Scientist: The target is a NUDIX domain-containing protein from Rhodobacterales: MIYKACPVALHPDGAPRRVPVFEHPLAGLQLVKGTVRAGEDPTRAAARELFEESGLETRAAIPLGQSDGIVAGERWHFALCRIAPPVRERWQHHCADDGGHLFKFHWIALDEPSDLPAPFDAALAQMRALL

The starting minibinder is: MSKAARYVRDVLEQLYKPSSRSSVEFNPEDYTPEDREILELINKYRAGWSDEEALDYLELFRIALKK

Modelled complex:
């Protein structure tokens, strides 16, 4: 069983509810997620991955729930992450993982249809169900 | 204890240890009964949190409990 953390980072403006997505230069449009380290609290892992991949700093985070239905063999922990204003509407962040990639971020409405591919469309649906 | 308060306590127990010296000062007339109960739990479990951090957690619990 692989444990994944997926931060649910809500845009501080409140309405509509929005979450960050990024364009990976090799893999296309994605949500932030990452592997929970051995012995690491999954909620802390969500905040850590958000910072590493996006540069967004988490003021506070709480667990929302988990799902085994996103990717076979994986358990995804979702954590609500509070981001303090001001935030940019679009930004780029260099993620050092795998030799470094430039991720291009923007916000999408949580409750609207998205262009996210599998498995991220399922992850977004799970975020809606947990909130 | 209410269902909401039990949820908040259970989350806080996962994140932090109880502290008898919690210190968010609040005027109870500024908060609903549910908010006051949540703030009391936050004060019980916070260690090293500022008042601002405690209020950040209150907002997160409000969001999580609205569903």
């Amino acid at each position: 069983m692989i444990y994944k953390a997926c931060p649910v980072a809500l845009h501080p403006d409140g309405a509509p509810r929005r979450v960050p997505v990024f364009e990976h230069p090799l893999a296309g449009l994605q949500l932030v997620k990452g592997t929970v380290r051995a012995g690491e609290d999954p909620t802390r892992a969500a905040a850590r991955e958000l910072f590493e991949e996006s540069g967004l700093e988490t003021r506070a985070a709480i667990p929302l729930g988990q799902s085994d239905g996103i990717v076979a063999g994986e358990r995804w922990h979702f954590a609500l992450c509070r981001i303090a204003p001001p935030v940019r509407e679009r930004w780029q962040h260099h993620c050092a993982d795998d030799g470094g990639h430039l991720f291009k971020f923007h916000w999408i409405a949580l409750d609207e249809p998205s262009d996210l591919p599998a498995p991220f469309d399922a992850a977004l649906a799970q975020m809606r169900a947990l909130l | 204890m209410s269902k909401a308060a039990r949820y908040v306590r259970d989350v806080l127990e996962q994140l932090y240890k109880p502290s008898s010296r919690s210190s968010v000062e609040f005027n109870p007339e500024d908060y609903t009964p549910e908010d006051r109960e949540i703030l009391e739990l936050i004060n019980k479990y916070r260690a090293g949190w500022s008042d601002e951090e405690a209020l950040d957690y209150l907002e997160l619990f409000r969001i999580a409990l609205k569903k």

Colleague: Every structure and binding effect we discuss is computed, not measured.

Scientist: The first step makes binder substitutions Y7L, Y57H and E59M. Y7 in helix 1 grazes target I62 and P63. In helix 3, Y57 lies against target A60 and I62, and E59 against target R82. What happens?

Colleague: Predicted binding is weaker, with no reliable pose. Losing tyrosine surface or the acid beside an arginine could each contribute.

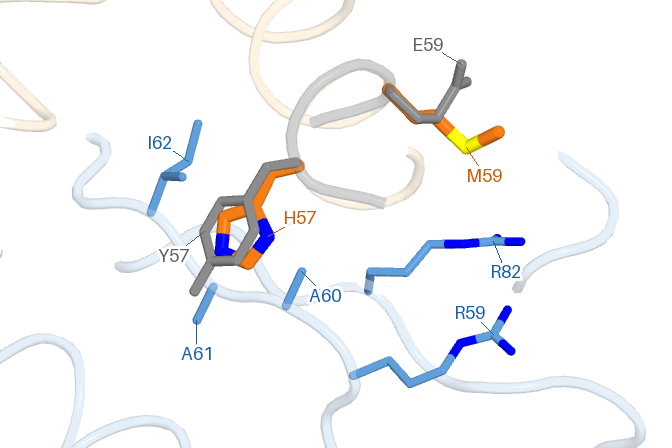
Y57H and E59M near target R59, A60, I62 and R82, with old side chains gray, new ones orange and target residues blue. Only one of the repeated predictions is pictured each time, with dashes for its possible hydrogen bonds; some don't hold up in repeat predictions, and the text doesn't count them.

Scientist: From the starting design again, what about V11T and V24F? V11 rests on target I62 and P63, while loop residue V24 has no lasting target contact.

Colleague: Predicted binding is stronger, making this the reference. Threonine, shaped much like valine, keeps those contacts, and F24 makes none, so the gain is unexplained.

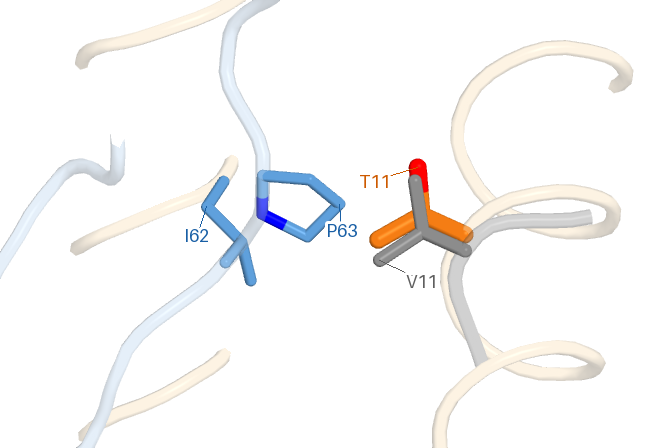
V11T beside target I62 and P63.

Scientist: Next are Y57Q, L60Y and I63F. Y57 now also hydrogen-bonds to target A61's backbone. L60 nestles among target A60, A61, I62, L80 and R82, and I63 meets target L80.

Colleague: Predicted binding is much weaker, and the placement uncertain. The new rings may crowd these target strands, while glutamine offers less packing surface than tyrosine.

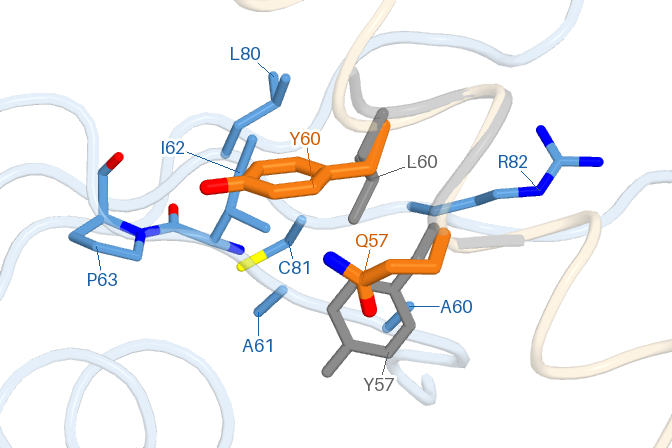
L60Y and Y57Q overlaid on the reference pose, near target A60, I62, L80 and R82.

Scientist: And K17P with F24L, at loop positions without steady target contacts?

Colleague: They give weaker predicted binding and no dependable pose. Proline restricts the backbone and leucine removes a ring, so either might disturb the binder's own fold.

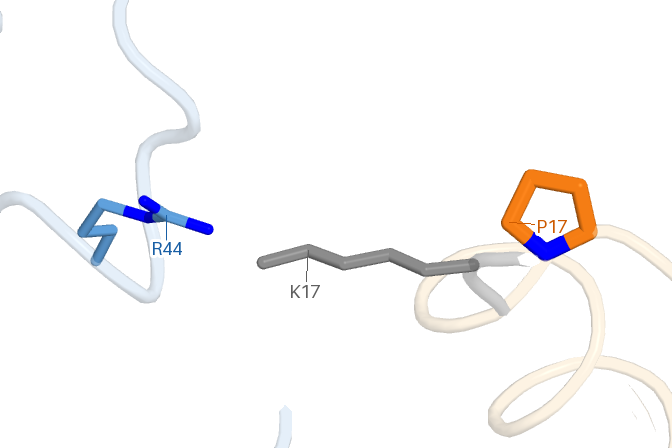
K17P overlaid on the reference pose, near target R44.

Scientist: What about R6D, Y57V and I63L? R6 sits outside the interface, Y57 has its packing and hydrogen bond, and I63 touches target L80.

Colleague: Much weaker binding is predicted, with no settled pose. Valine lacks tyrosine's reach and hydroxyl, a plausible cost, though the other substitutions may matter too.

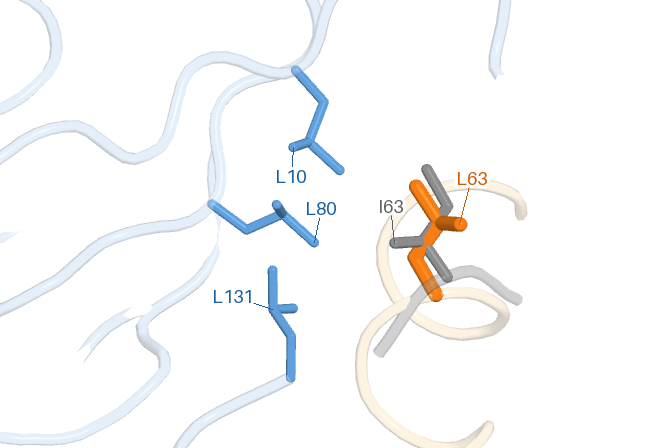
I63L near target L10, L80 and L131.

Scientist: Now Y16F, S23P and A64V. The first two are loop residues without firm target contacts, and A64 brushes target I62, L64 and L80.

Colleague: This becomes the reference, with stronger predicted binding. V64 still only brushes those residues, but binder L15 gains packing on target I62, I63 reaches target L10, and K67 hydrogen-bonds to target L130's backbone. Y57 loses its hydrogen bond. The helices may seat better, though no single substitution can be credited.

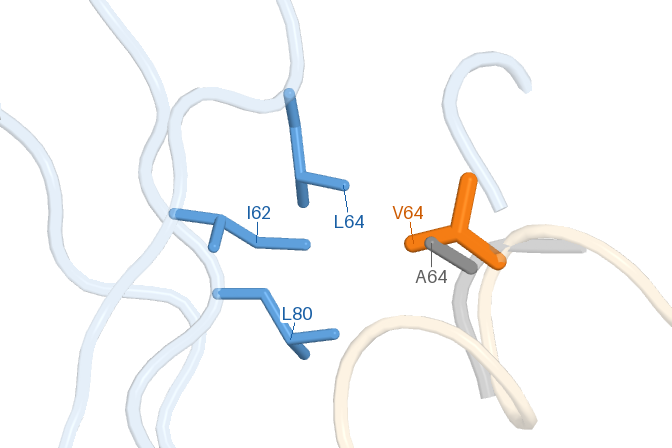
A64V beside target I62, L64 and L80.

Scientist: How do E59H, L60M and K67R fare? E59 leans on target R82, L60 fills its mostly nonpolar site, and terminal K67 contacts target L130 and L131.

Colleague: Predicted binding weakens. H59 packs against and hydrogen-bonds to target R82, and M60 keeps leucine's partners, but R67 loses its hold. That loss, the missing negative charge or methionine's flexibility could outweigh the new bond.

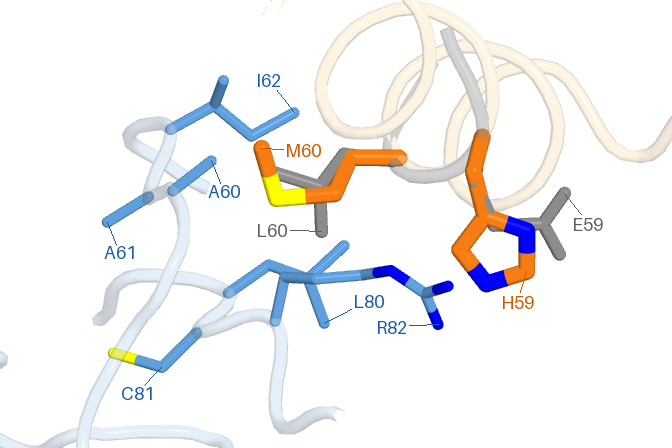
L60M and E59H near target A60, I62, L80 and R82.

Scientist: Then R21E, E25S and D51E, two in a loop and one in helix 3, none steadily touching the target?

Colleague: Predicted binding strengthens, and all three join the reference. They remain outside the interface, but binder E52 gains packing against target R59. A more negative binder might suit the target's arginines, though that is an inference.

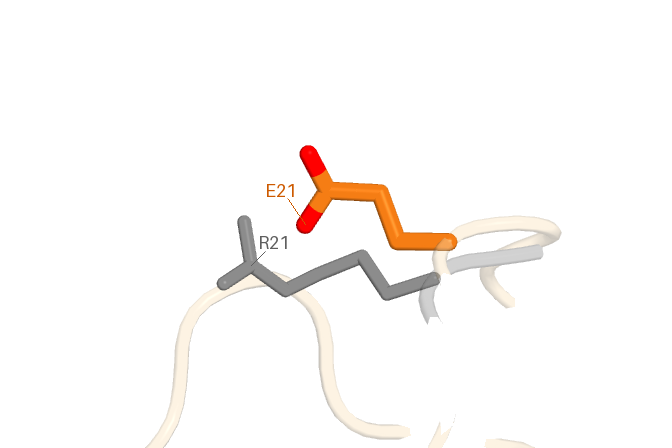
R21E, with no target residue close enough to draw.

Scientist: What about Q14S and F61D? Q14 skims target P63, and F61 rests against target I62.

Colleague: The model predicts far weaker binding and cannot place the binder reliably. Aspartate probably pays for putting a charge where a ring covered hydrophobic surface.

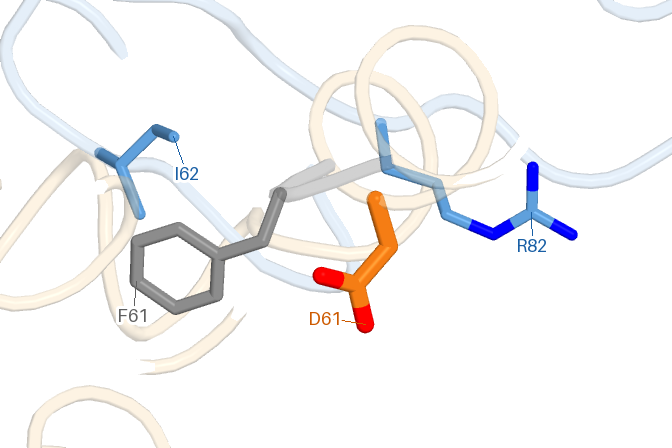
F61D overlaid on the reference pose, near target I62 and R82.

Scientist: Suppose T11V restores valine against target I62 and P63, alongside E13K, outside the interface?

Colleague: Predicted binding is essentially unchanged, so the reference stays. V11 keeps the same partners and K13 finds none. Position 11 seems to accept either small branched side chain.

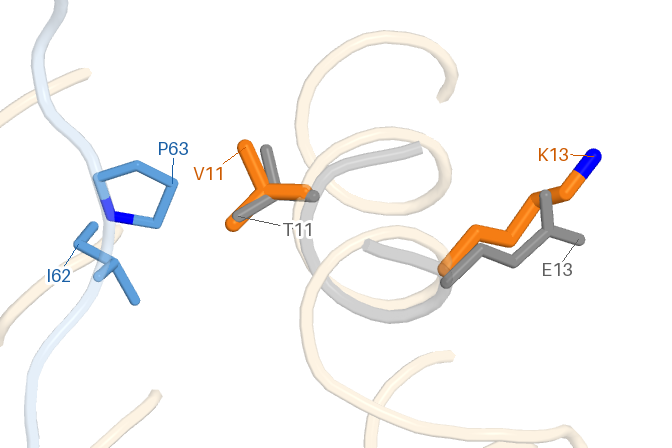
T11V and E13K, with target I62 and P63.

Scientist: Next come D56E and L60E. D56 packs against and forms salt bridges with target R59 and R82, and L60 sits in its usual site.

Colleague: Predicted binding is far weaker, without a credible pose. E56 keeps the charge but lengthens its reach. The likelier problem is burying E60's carboxylate among nonpolar side chains.

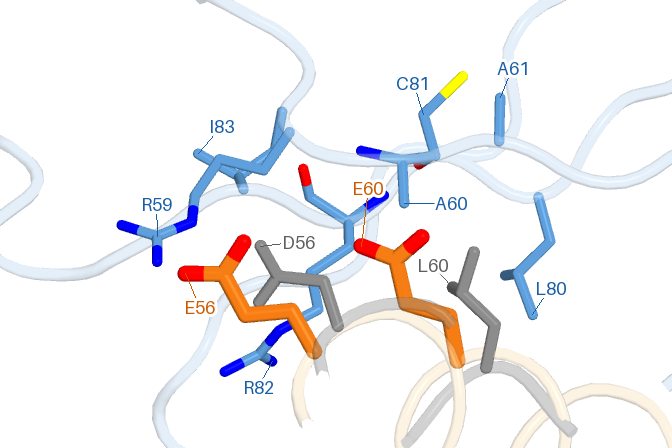
L60E and D56E overlaid on the reference pose, near target R59, A60, L80 and R82.

Scientist: And L15F, E59R and F61W? L15 now touches target T43, I62 and P63, E59 meets target R82, and F61 covers target I62.

Colleague: Again predicted binding is much weaker, and the pose unresolved. Larger side chains may not fit around target I62, and the new arginine could repel target R82.

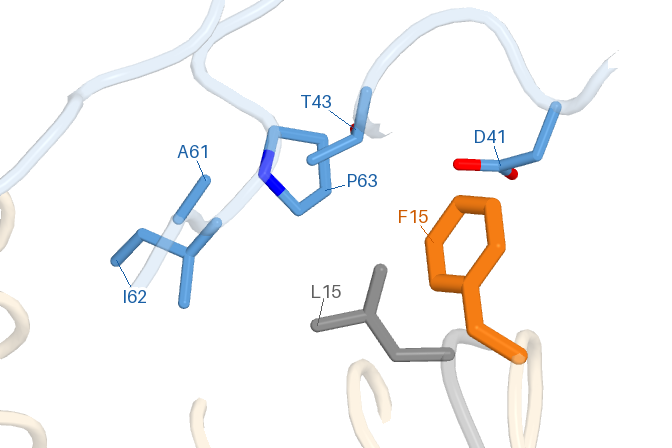
L15F overlaid on the reference pose, near target T43, I62 and P63.

Scientist: What of K3E in helix 1 and E34L in helix 2, both lacking steady target contacts?

Colleague: Predicted binding stays about level, and neither is kept. The new residues gain no contacts. Since net charge drops here too, extra negative charge is apparently no general recipe.

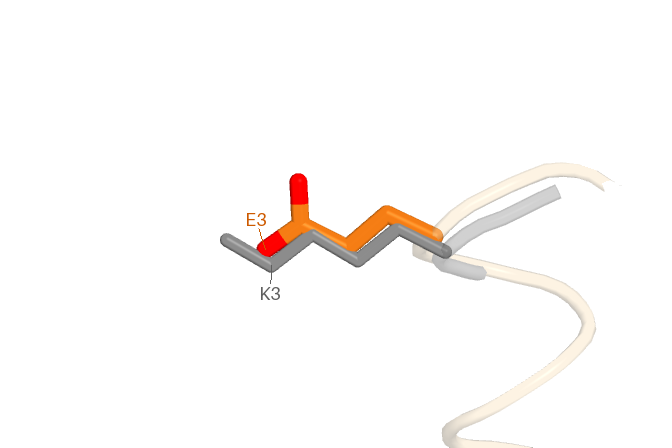
K3E, with no target residue close enough to draw.

Scientist: Now Q14I, F16W and L60Y. Q14 and F16 lightly touch target P63 and R44 respectively, while L60 lies against the strands.

Colleague: The result is much weaker predicted binding, with no trustworthy pose. Tyrosine may again be too bulky at position 60, although it never appears alone.

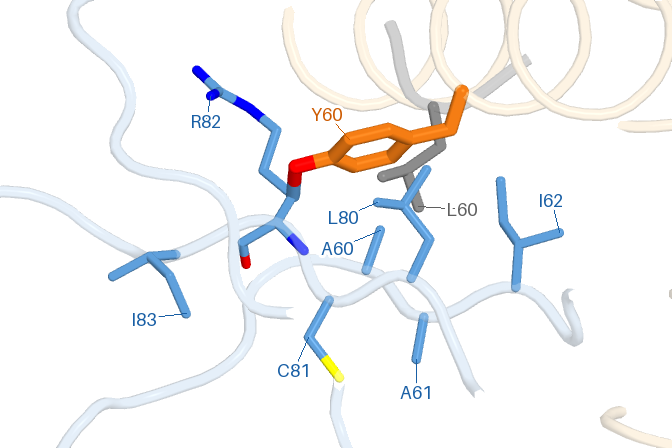
L60Y near target A60, I62, L80 and R82.

Scientist: What about Q14D, Y57D and L60T? Q14 is at the edge of target P63, and both Y57 and L60 cover target A60 and I62.

Colleague: Predicted binding becomes far weaker, and no clear pose emerges. Shorter, more polar side chains probably leave that hydrophobic patch poorly covered.

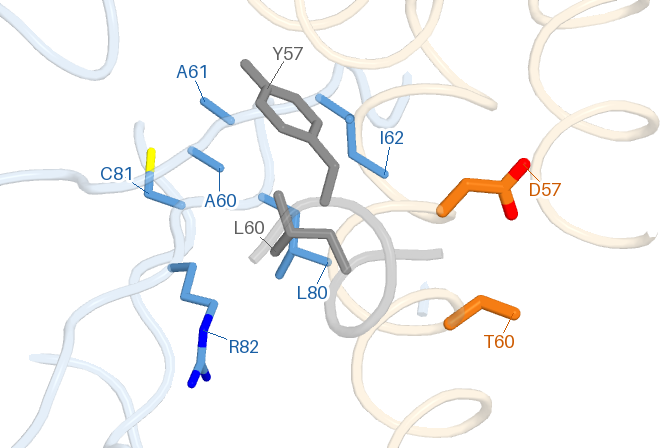
L60T and Y57D overlaid on the reference pose, near target A60, I62, L80 and R82.

Scientist: And W49H alone, in the loop before helix 3, with no persistent target contact?

Colleague: Stronger binding is predicted, and this is the new reference. H49 makes no steady contact either, so the effect belongs to this substitution but the contacts don't explain it.

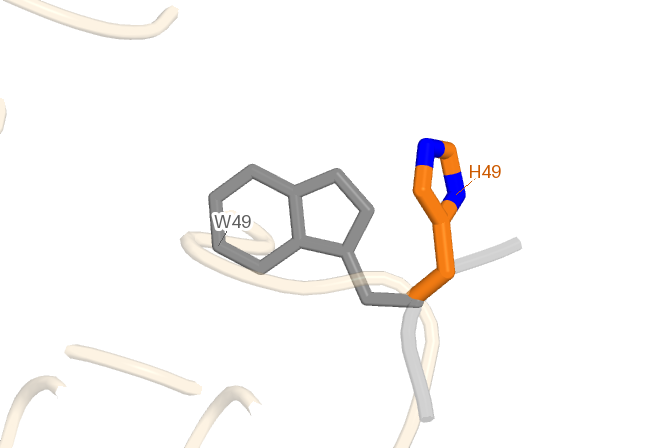
W49H, with no target residue close enough to draw.

Scientist: How about D56Q, L60F and F61S? D56 bridges target R59 and R82, L60 packs on the strands, and F61 lies on target I62.

Colleague: Predicted binding is much weaker, leaving the pose in doubt. Glutamine cannot form salt bridges, phenylalanine may crowd leucine's site, and serine offers little hydrophobic cover. Any could contribute.

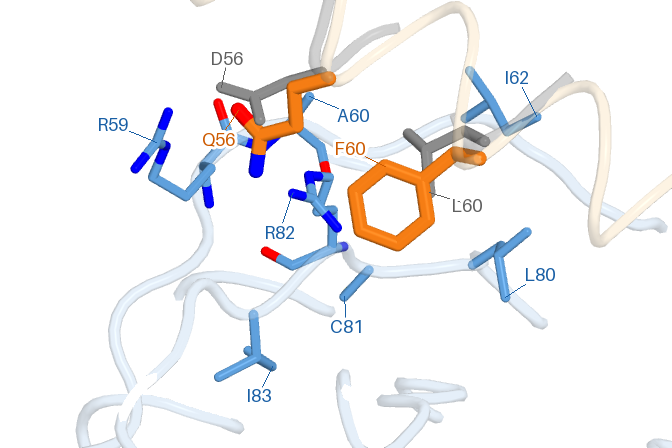
L60F and D56Q overlaid on the reference pose, near target R59, I62, L80 and R82.

Scientist: Which design is best overall?

Colleague: The reference carrying V11T, Y16F, R21E, S23P, V24F, E25S, W49H, D51E and A64V. Its modelled interface is confident, and its predicted binding is far stronger than the starting design's.

Its sequence is: MSKAARYVRDTLEQLFKPSSESPFSFNPEDYTPEDREILELINKYRAGHSEEEALDYLELFRIVLKK

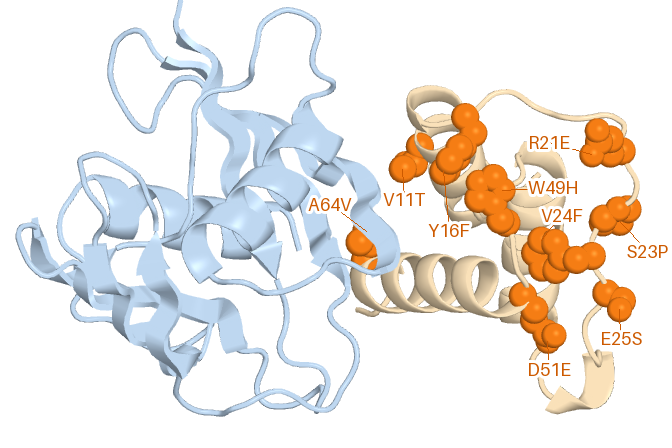
The whole final complex, with the target pale blue, the binder pale orange and side chains that differ from the start as orange spheres.

Scientist: So what does this target want from a binder?

Colleague: The predictions favor hydrophobic cover over the target strands around I62 and L80, with acids beside its arginines. On binder helix 3, that means leucine at 60, tyrosine at 57 and phenylalanine at 61 against target I62, and isoleucine at 63 against target L10 and L80. Binder D56 pairs with target R59 and R82, and E59 lies beside R82. Helix 1 covers target I62 and P63 with threonine or valine at 11 and leucine at 15.

The predictions disfavor variants with aromatic or polar residues at 60, smaller residues at 57 or 61, or no acid at 56 or 59, though these substitutions always come in combinations. The predicted gains come from steps that preserve this core and mostly alter residues outside the interface.